An exposed β-strand edge poses a twofold chemical problem: a binder must satisfy its backbone hydrogen bonds while fitting side chains against a mixed polar and apolar surface. Here that edge belonged to a DUF4097 domain-containing protein from Actinoalloteichus hoggarensis, and the binder was a 63-residue miniprotein. All structures and binding outcomes below were computed, and none was measured.

Target sequence: MTVRASDRPGITVTLSPMSPGDEVAAGLIYRADARWDGGVVRISVPRPTGGGVVTGMTVINGRIVGAQMANGHVFGGAVSVLVEVPTGTAISVTTESADVRTLGTVSEAWVWTVSGDVAVDTVSSLVAQTVSGDVRSSVGPTLVDRARVKTTSGDVDLRASGPASVSTVSGDVRLHGTGPSADLTARTVSGDITISADPSARIAPIARTVSGRVRTPAVQGRGW

Starting binder sequence: MRRRTVRLRKADGTVLEVELEEDDGVYYVRTPDGRLFAVFRFDDDPRRLRIRIDGDTWEATLD

Here is the predicted structure of the unmutated complex.
């Protein structure tokens, strides 16, 4: 599932089968619905018969505080979802196994998935939770101003310009501070933690793991 | 519902002929290779169809 932000006004939702020729997915697309209600676009894709696929979407446009989005499949009927929104739209996404990707600038992103990966571009506030998916930001001048990220068995690779809190159980954490000042907290049980920063950034790293290596910026060598 | 052939254009001038069906504000687009797209739009211009296919943006003006 992809959310693409651009300077064009309006919201467009495009559904297509993930696999060309998937007639189960085609049938679901004909039964899908999207509604405008009080500044919220809500999208619903029905479940395929005989499969444990969860689909349901709500898209936020600028002023929206809550949305649920799910895209998943187990047996045929996988539907590809592209949501095009204005730059600075707030989004809320719930999936089971679908990956969630944002492109362009969104203001707030709440993402919950079981096994999907999460990849964000520019976001003012990120709240992401997965069980077994990875969470990452892009490597460019991406700005995640605030982040709270939890996973159980995924890796986290995040660039943040403000406070970030990351926890996993069985995964590695890479946090990189790009802002002038940021509290960066990382916890895992079974994994390595690397916290780093741009040369001009001033970070306050907290890193804890039970079984793994911790690397943080050197604070040793103060002239006493 | 009303099915018609529409010519979509992308930025380099390439034309793609598609079959278009409109039902209750939803545009169903079928490409020559048989792929189906459903487009839901929430904007001011009901005469413009914009669809993204394989990373390219395709447009048409509808009567």
């Amino acid at each position: 599932m992809t959310v693409r932000a651009s300077d064009r006004p309006g919201i467009t939702v495009t559904l297509s089968p993930m696999s060309p020729g998937d007639e189960v997915a085609a049938g679901l697309i004909y039964r899908a619905d999207a509604r405008w209600d009080g500044g919220v676009v809500r999208i619903s894709v029905p479940r395929p018969t005989g499969g444990g696929v969860v689909t349901g979407m709500t898209v936020i446009n600028g002023r929206i505080v809550g949305a649920q989005m799910a895209n998943g499949h187990v047996f045929g009927g996988a539907v590809s979802v592209l949501v095009e929104v204005p730059t600075g739209t707030a989004i809320s996404v719930t999936t089971e196994s679908a990956d969630v990707r944002t492109l362009g600038t969104v203001s707030e992103a709440w993402v919950w998935t079981v096994s999907g990966d999460v990849a964000v571009d520019t976001v003012s506030s990120l709240v992401a939770q997965t069980v077994s998916g990875d969470v990452r930001s892009s490597v460019g001048p991406t700005l995640v101003d605030r982040a709270r990220v939890k996973t159980t068995s995924g890796d986290v690779d995040l660039r943040a310009s403000g406070p970030a809190s990351v926890s996993t159980v069985s995964g590695d954490v890479r946090l990189h501070g790009t802002g002038p000042s940021a509290d960066l907290t990382a916890r895992t049980v079974s994994g390595d933690i690397t916290i780093s920063a741009d040369p001009s950034a001033r970070i306050a790293p907290i890193a804890r793991t039970v079984s793994g290596r911790v690397r943080t910026p050197a604070v040793q060598g103060r002239g006493w | 519902m009303r099915r018609r052939t529409v010519r979509l254009r992308k930025a380099d001038g390439t034309v793609l002929e598609v079959e278009l069906e409109e039902d209750d504000g939803v545009y169903y687009v079928r490409t020559p290779d048989g792929r189906l797209f459903a487009v839901f739009r929430f904007d001011d211009d009901p005469r413009r169809l914009r669809i993204r296919i394989d990373g390219d943006t395709w447009e048409a003006t509808l009567d």

In the starting model, binder strand 4 paired with the target edge, with A38, F40 and F42 making backbone hydrogen bonds to target L15, V13 and I11, respectively. Binder Y28 and L36 lay against a neighbouring target helix. Each candidate was made by editing the baseline, the best binder so far, and was compared with it.

## Candidate 1

F42->M with R52->L gave a poorer predicted binder. On strand 4, M42 kept the backbone pairing and all the phenylalanine's packing partners: target I11, A34, R35, W36 and V41. On strand 5, L52 still touched target L82 but left target R4, removing both packing and a like-charge pairing. The two effects could not be separated, and neither edit was kept.

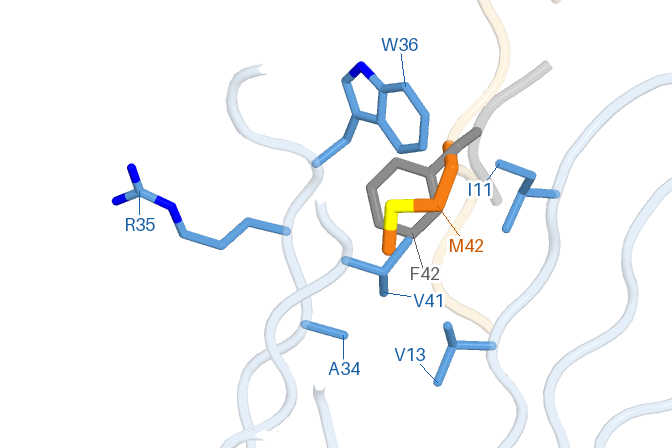
F42->M beside target I11, W36 and V41, with the old side chain gray, the new one orange and target residues blue. Throughout, dashed lines are the polar contacts of just the one model drawn; the text follows the consensus of the predictions, so the two can differ.

## Candidate 2

R41->K ranked better and became the baseline. The arginine, on strand 4, had only grazed target I11 and T12, whereas the lysine packed against T12. Its slimmer side chain may have fitted more easily across the paired strands while keeping the positive charge.

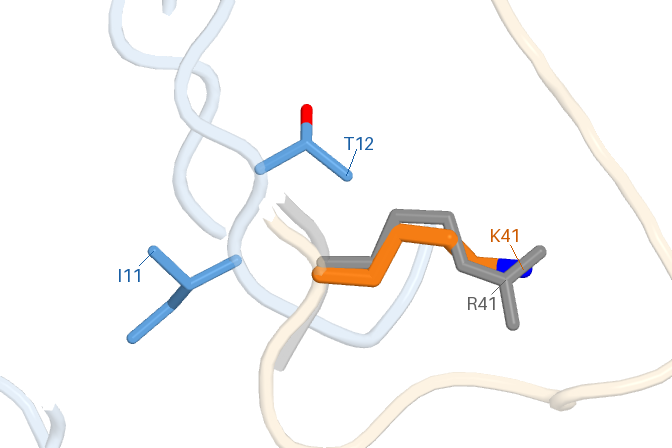
R41->K near target I11 and T12.

## Candidate 3

Together, F37->H and R50->M left predicted binding about the same. On strand 4, histidine replaced packing against target S16 with a hydrogen bond to it. On strand 5, methionine gave up both contact with target R8 and the like-charge pairing. The edits may have been individually neutral or may have cancelled, and the baseline stood.

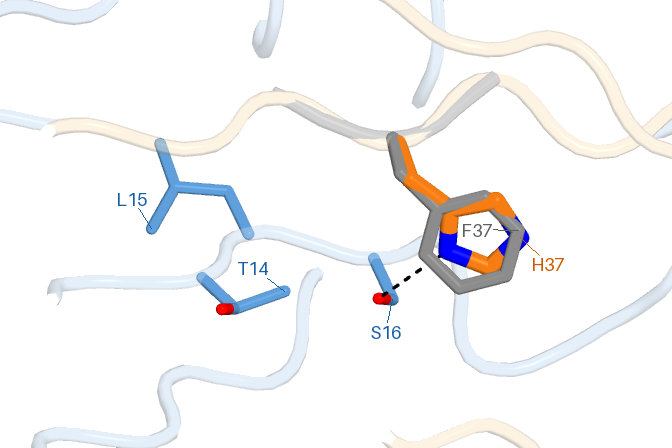
F37->H beside target T14, L15 and S16.

## Candidate 4

D43->P was expected neither to help nor to hurt, and was not adopted. This loop aspartate had brushed target P9 and G10, and the proline brushed only G10. Binder K41 also lost its packing on target T12, apparently at little cost.

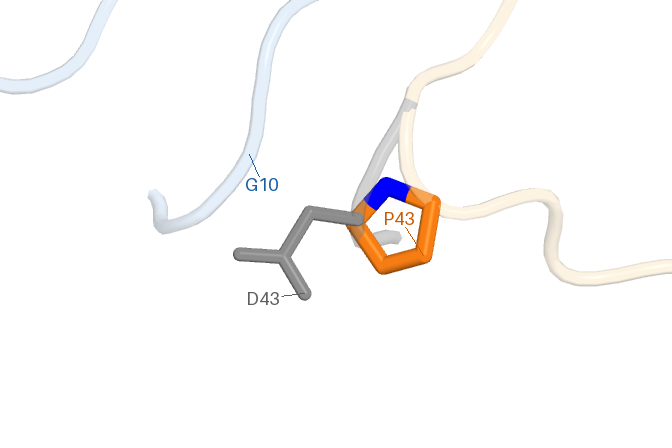
D43->P near target G10.

## Candidate 5

With D44->S, the ranking was essentially unchanged, as was the baseline. The loop aspartate had packed on target G10, while the smaller serine only skimmed P9 and G10. Elsewhere, binder A38 gained packing on target L15 and K41 lost it on target T12. The aspartate seemed to contribute little.

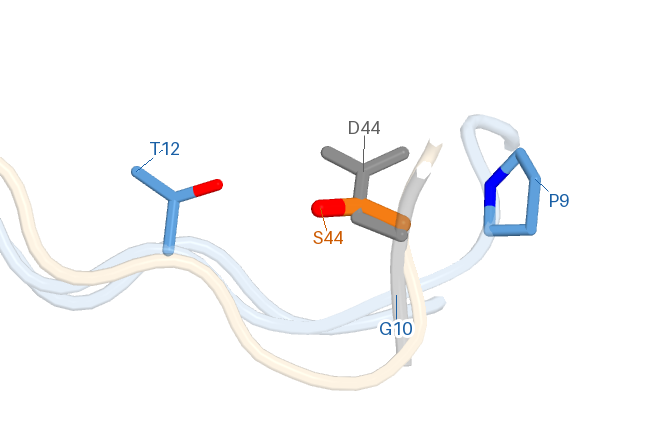
D44->S near target P9, G10 and T12.

## Candidate 6

F42->M, this time alone, was expected to reduce affinity and was discarded. Methionine preserved the backbone pairing and most of the packing but lost target V41, and binder K41 slipped off target T12. A flexible chain probably filled the site beside target W36 less well than a broad, rigid ring.

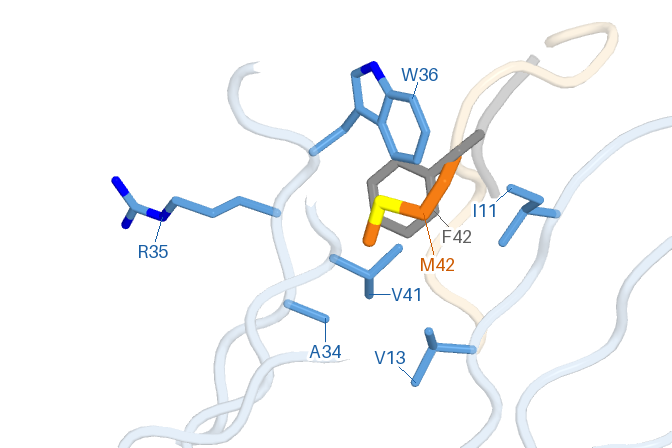
F42->M among target I11, A34, R35, W36 and V41.

## Candidate 7

F40->Q ranked worse and was dropped. In the middle of strand 4, phenylalanine had packed on target V13, L15, D33 and A34. Glutamine kept the strand pairing and added a hydrogen bond to the backbone of A34, but packed only on that residue. The new bond apparently could not replace the ring's coverage of apolar surface.

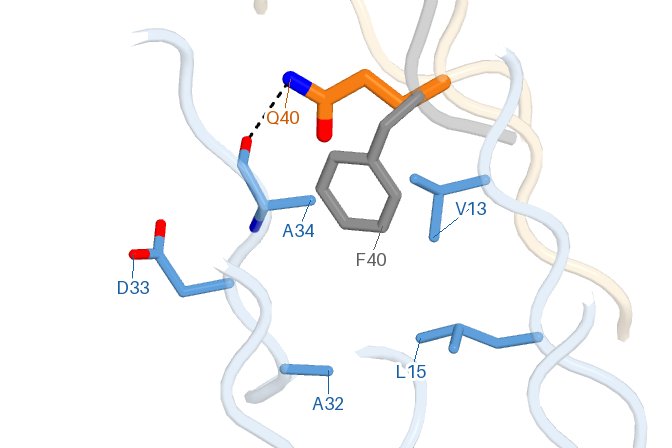
F40->Q beside target V13, L15, D33 and A34.

## Candidate 8

The pair F40->L and D43->E was expected to hurt, so the baseline was retained. Leucine held target V13 and A34 but no longer reached L15 or D33. In the loop, E43 gained packing on target W36. The shrunken contact at position 40 was the likelier cause, although it was not isolated.

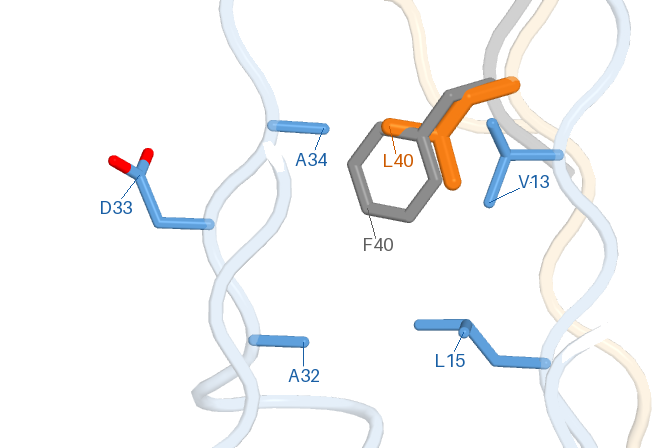
F40->L beside target V13, L15, D33 and A34.

## Candidate 9

F40->R produced a far poorer predicted binder and was rejected. Like glutamine, arginine hydrogen-bonded to the backbone of target A34 and lost packing on V13, L15 and D33. The larger penalty may have reflected the cost of placing a charge against apolar side chains. All three replacements here also lost the contact between binder K41 and target T12, but so had candidates that ranked level.

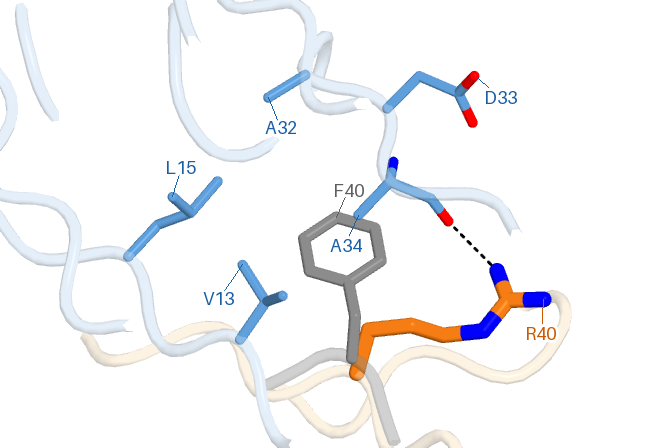
F40->R beside target V13, L15, D33 and A34.

## Candidate 10

K41->L combined with E59->P ranked far worse, and neither was carried forward. Leucine packed on target T12 as lysine had. Position 59 lost a marginal contact with target R8, and binder R50 stopped packing on R8. These small shifts did not explain so large a drop. Proline lacks a backbone NH and may have disturbed binder strand 6, but it was not tested alone.

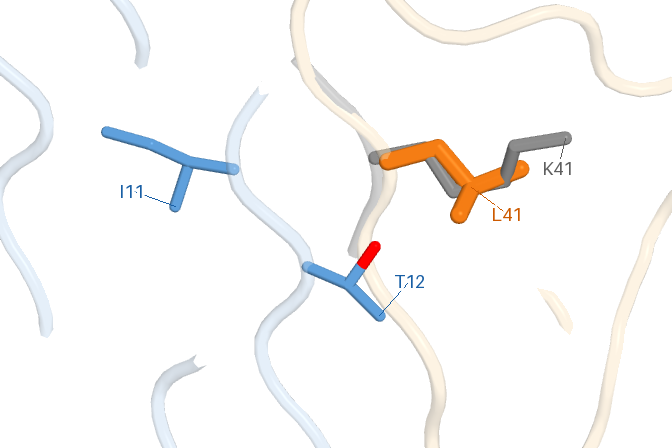
K41->L near target I11 and T12.

## Candidate 11

R35->S with D44->E was expected to enhance affinity, and both entered the baseline. On strand 4, serine traded packing on target P17 and P20 for a hydrogen bond to the backbone of target G21. In the loop, glutamate kept contact with target G10 and added a salt bridge to R8 and a hydrogen bond to T12, plausibly because it reached farther than aspartate.

Elsewhere, binder A38 gained packing on target L15, while binder K41 and R50 lost theirs on target T12 and R8. Neither edit could be credited alone.

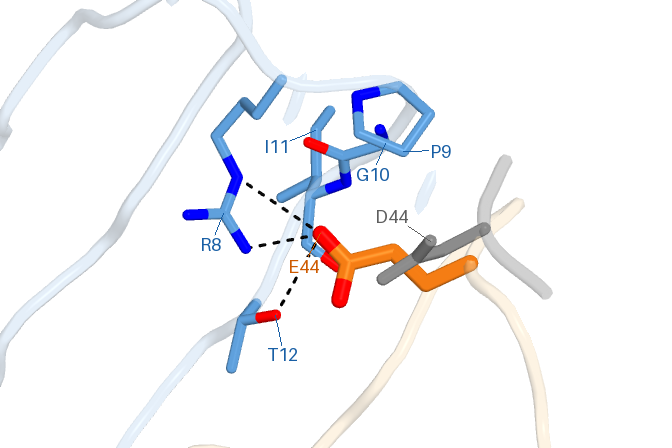
D44->E beside target R8, G10 and T12.

## Candidate 12

G34->N made no appreciable difference to the ranking and was set aside. The glycine, on strand 4, had scarcely met target G21 and E23, while asparagine hydrogen-bonded to E23. At the rim of the interface, that bond may simply have replaced one to water.

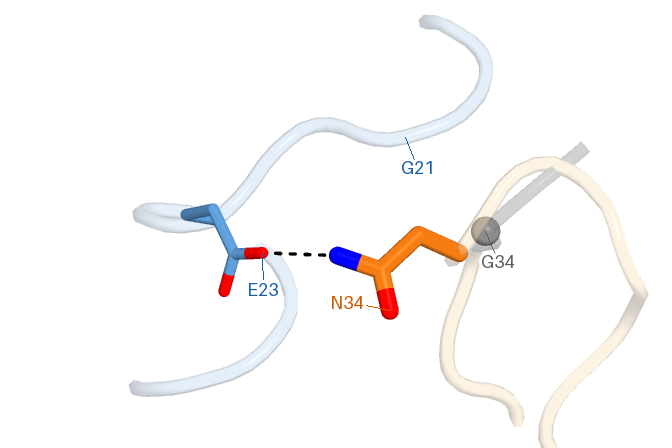
G34->N near target G21 and E23.

## Candidate 13

Y28->R yielded a better predicted binder, which became the baseline. Both residues packed from strand 3 onto Y30 of the target helix. Binder E44 gained a hydrogen bond to the backbone of target G10, and binder R52 left target L82. A cation–π interaction between arginine and the Y30 ring was a possible reason for the gain, though the contacts did not establish it.

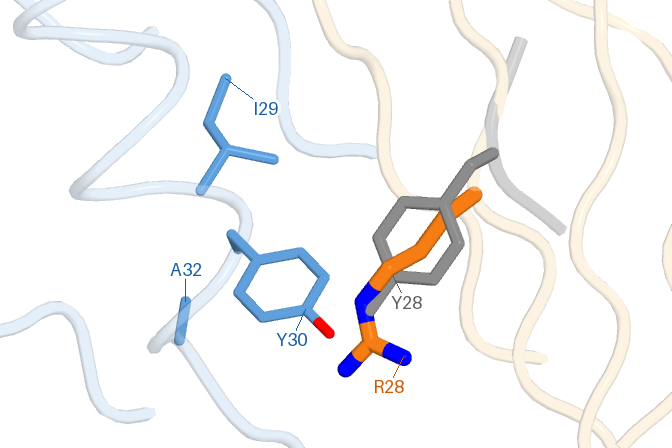
Y28->R beside target I29, Y30 and A32.

## Candidate 14

F42->I was expected to hurt and was not kept. Isoleucine retained the backbone pairing and packing on target I11, W36 and V41, but lost target A34 and R35. As with methionine, hydrophobicity alone seemed insufficient without the ring's size and shape.

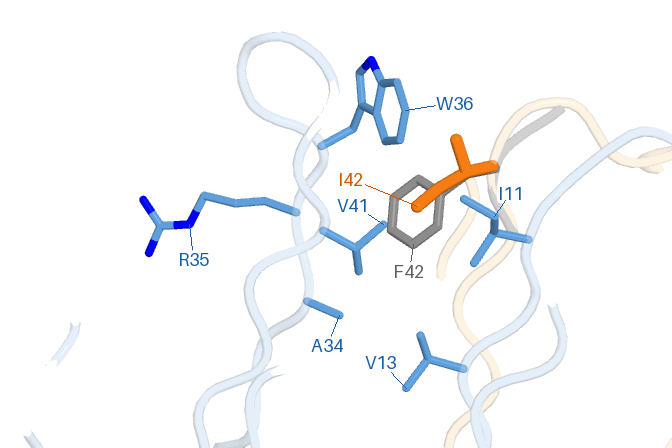
F42->I among target I11, A34, R35, W36 and V41.

## Candidate 15

V26->L ranked level with the baseline, which stayed in place. Neither residue at this strand 3 position made lasting contact with the target. Nearby, binder R28 gained a hydrogen bond to the backbone of target Y30, without evident benefit.

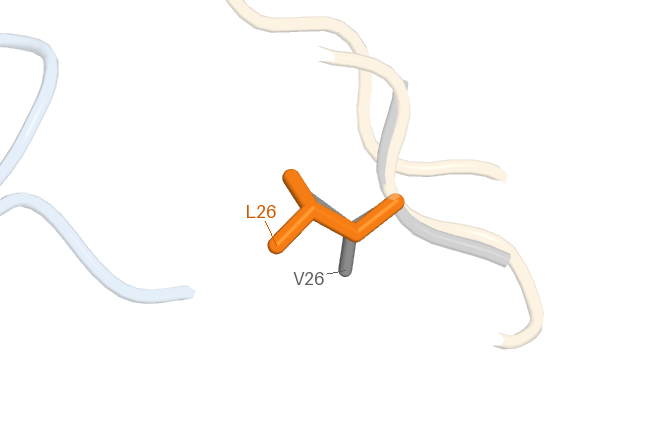
V26->L, with no target residue close enough to be drawn.

## Candidate 16

L36->M and F37->L together were expected to reduce affinity sharply, and both were discarded. On strand 4, M36 kept target A26 and I29 but lost Y30, while L37 kept target S16 but lost P17. Binder E44 also lost its hydrogen bond to target G10. Binder R28, S35 and R52 gained contacts with target Y30, P17 and L82, respectively, which evidently did not compensate. Thinner packing on the helix and at P17 was a plausible cause, but the edits were not separated.

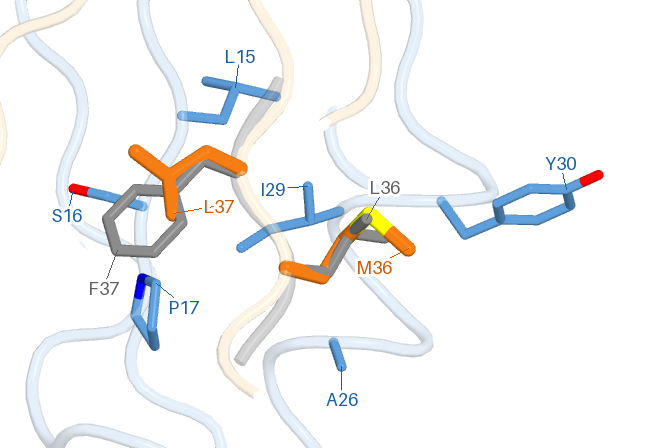
L36->M and F37->L beside target S16, P17, A26, I29 and Y30.

## Final design and site preferences

The best design was candidate 13, carrying Y28->R, R35->S, R41->K and D44->E. It ranked far better than the starting binder, and its interface was predicted with confidence.

Final binder sequence: MRRRTVRLRKADGTVLEVELEEDDGVYRVRTPDGSLFAVFKFDEDPRRLRIRIDGDTWEATLD

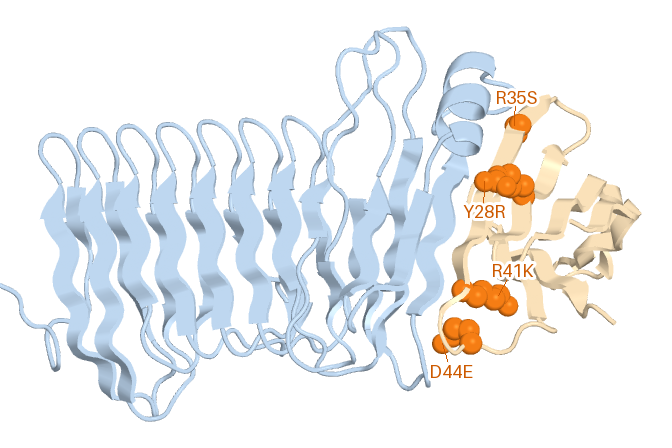
The final complex, with the target pale blue, the binder pale orange and side chains that differ from the start as orange spheres.

The predictions favored a strand paired with target I11, V13 and L15, carrying phenylalanine at binder positions 40 and 42. F40 covered target V13, L15, D33 and A34, while F42 lay among target I11, A34, R35, W36 and V41. Binder L36 against the helix and F37 against target S16 and P17 were best kept, although they were only replaced in paired edits.

Around this core, the models preferred arginine at binder position 28 against target Y30, and lysine over arginine at 41. They also favored, as a pair, a small hydrogen-bonding serine at 35 and a glutamate at 44 long enough to reach target R8. They argued against aliphatic replacements at 42, polar or especially charged residues at 40 and, less certainly, leucine at 40 and proline in strand 6. An added hydrogen bond was not in itself enough to improve predicted binding, particularly when it came at the cost of aromatic packing.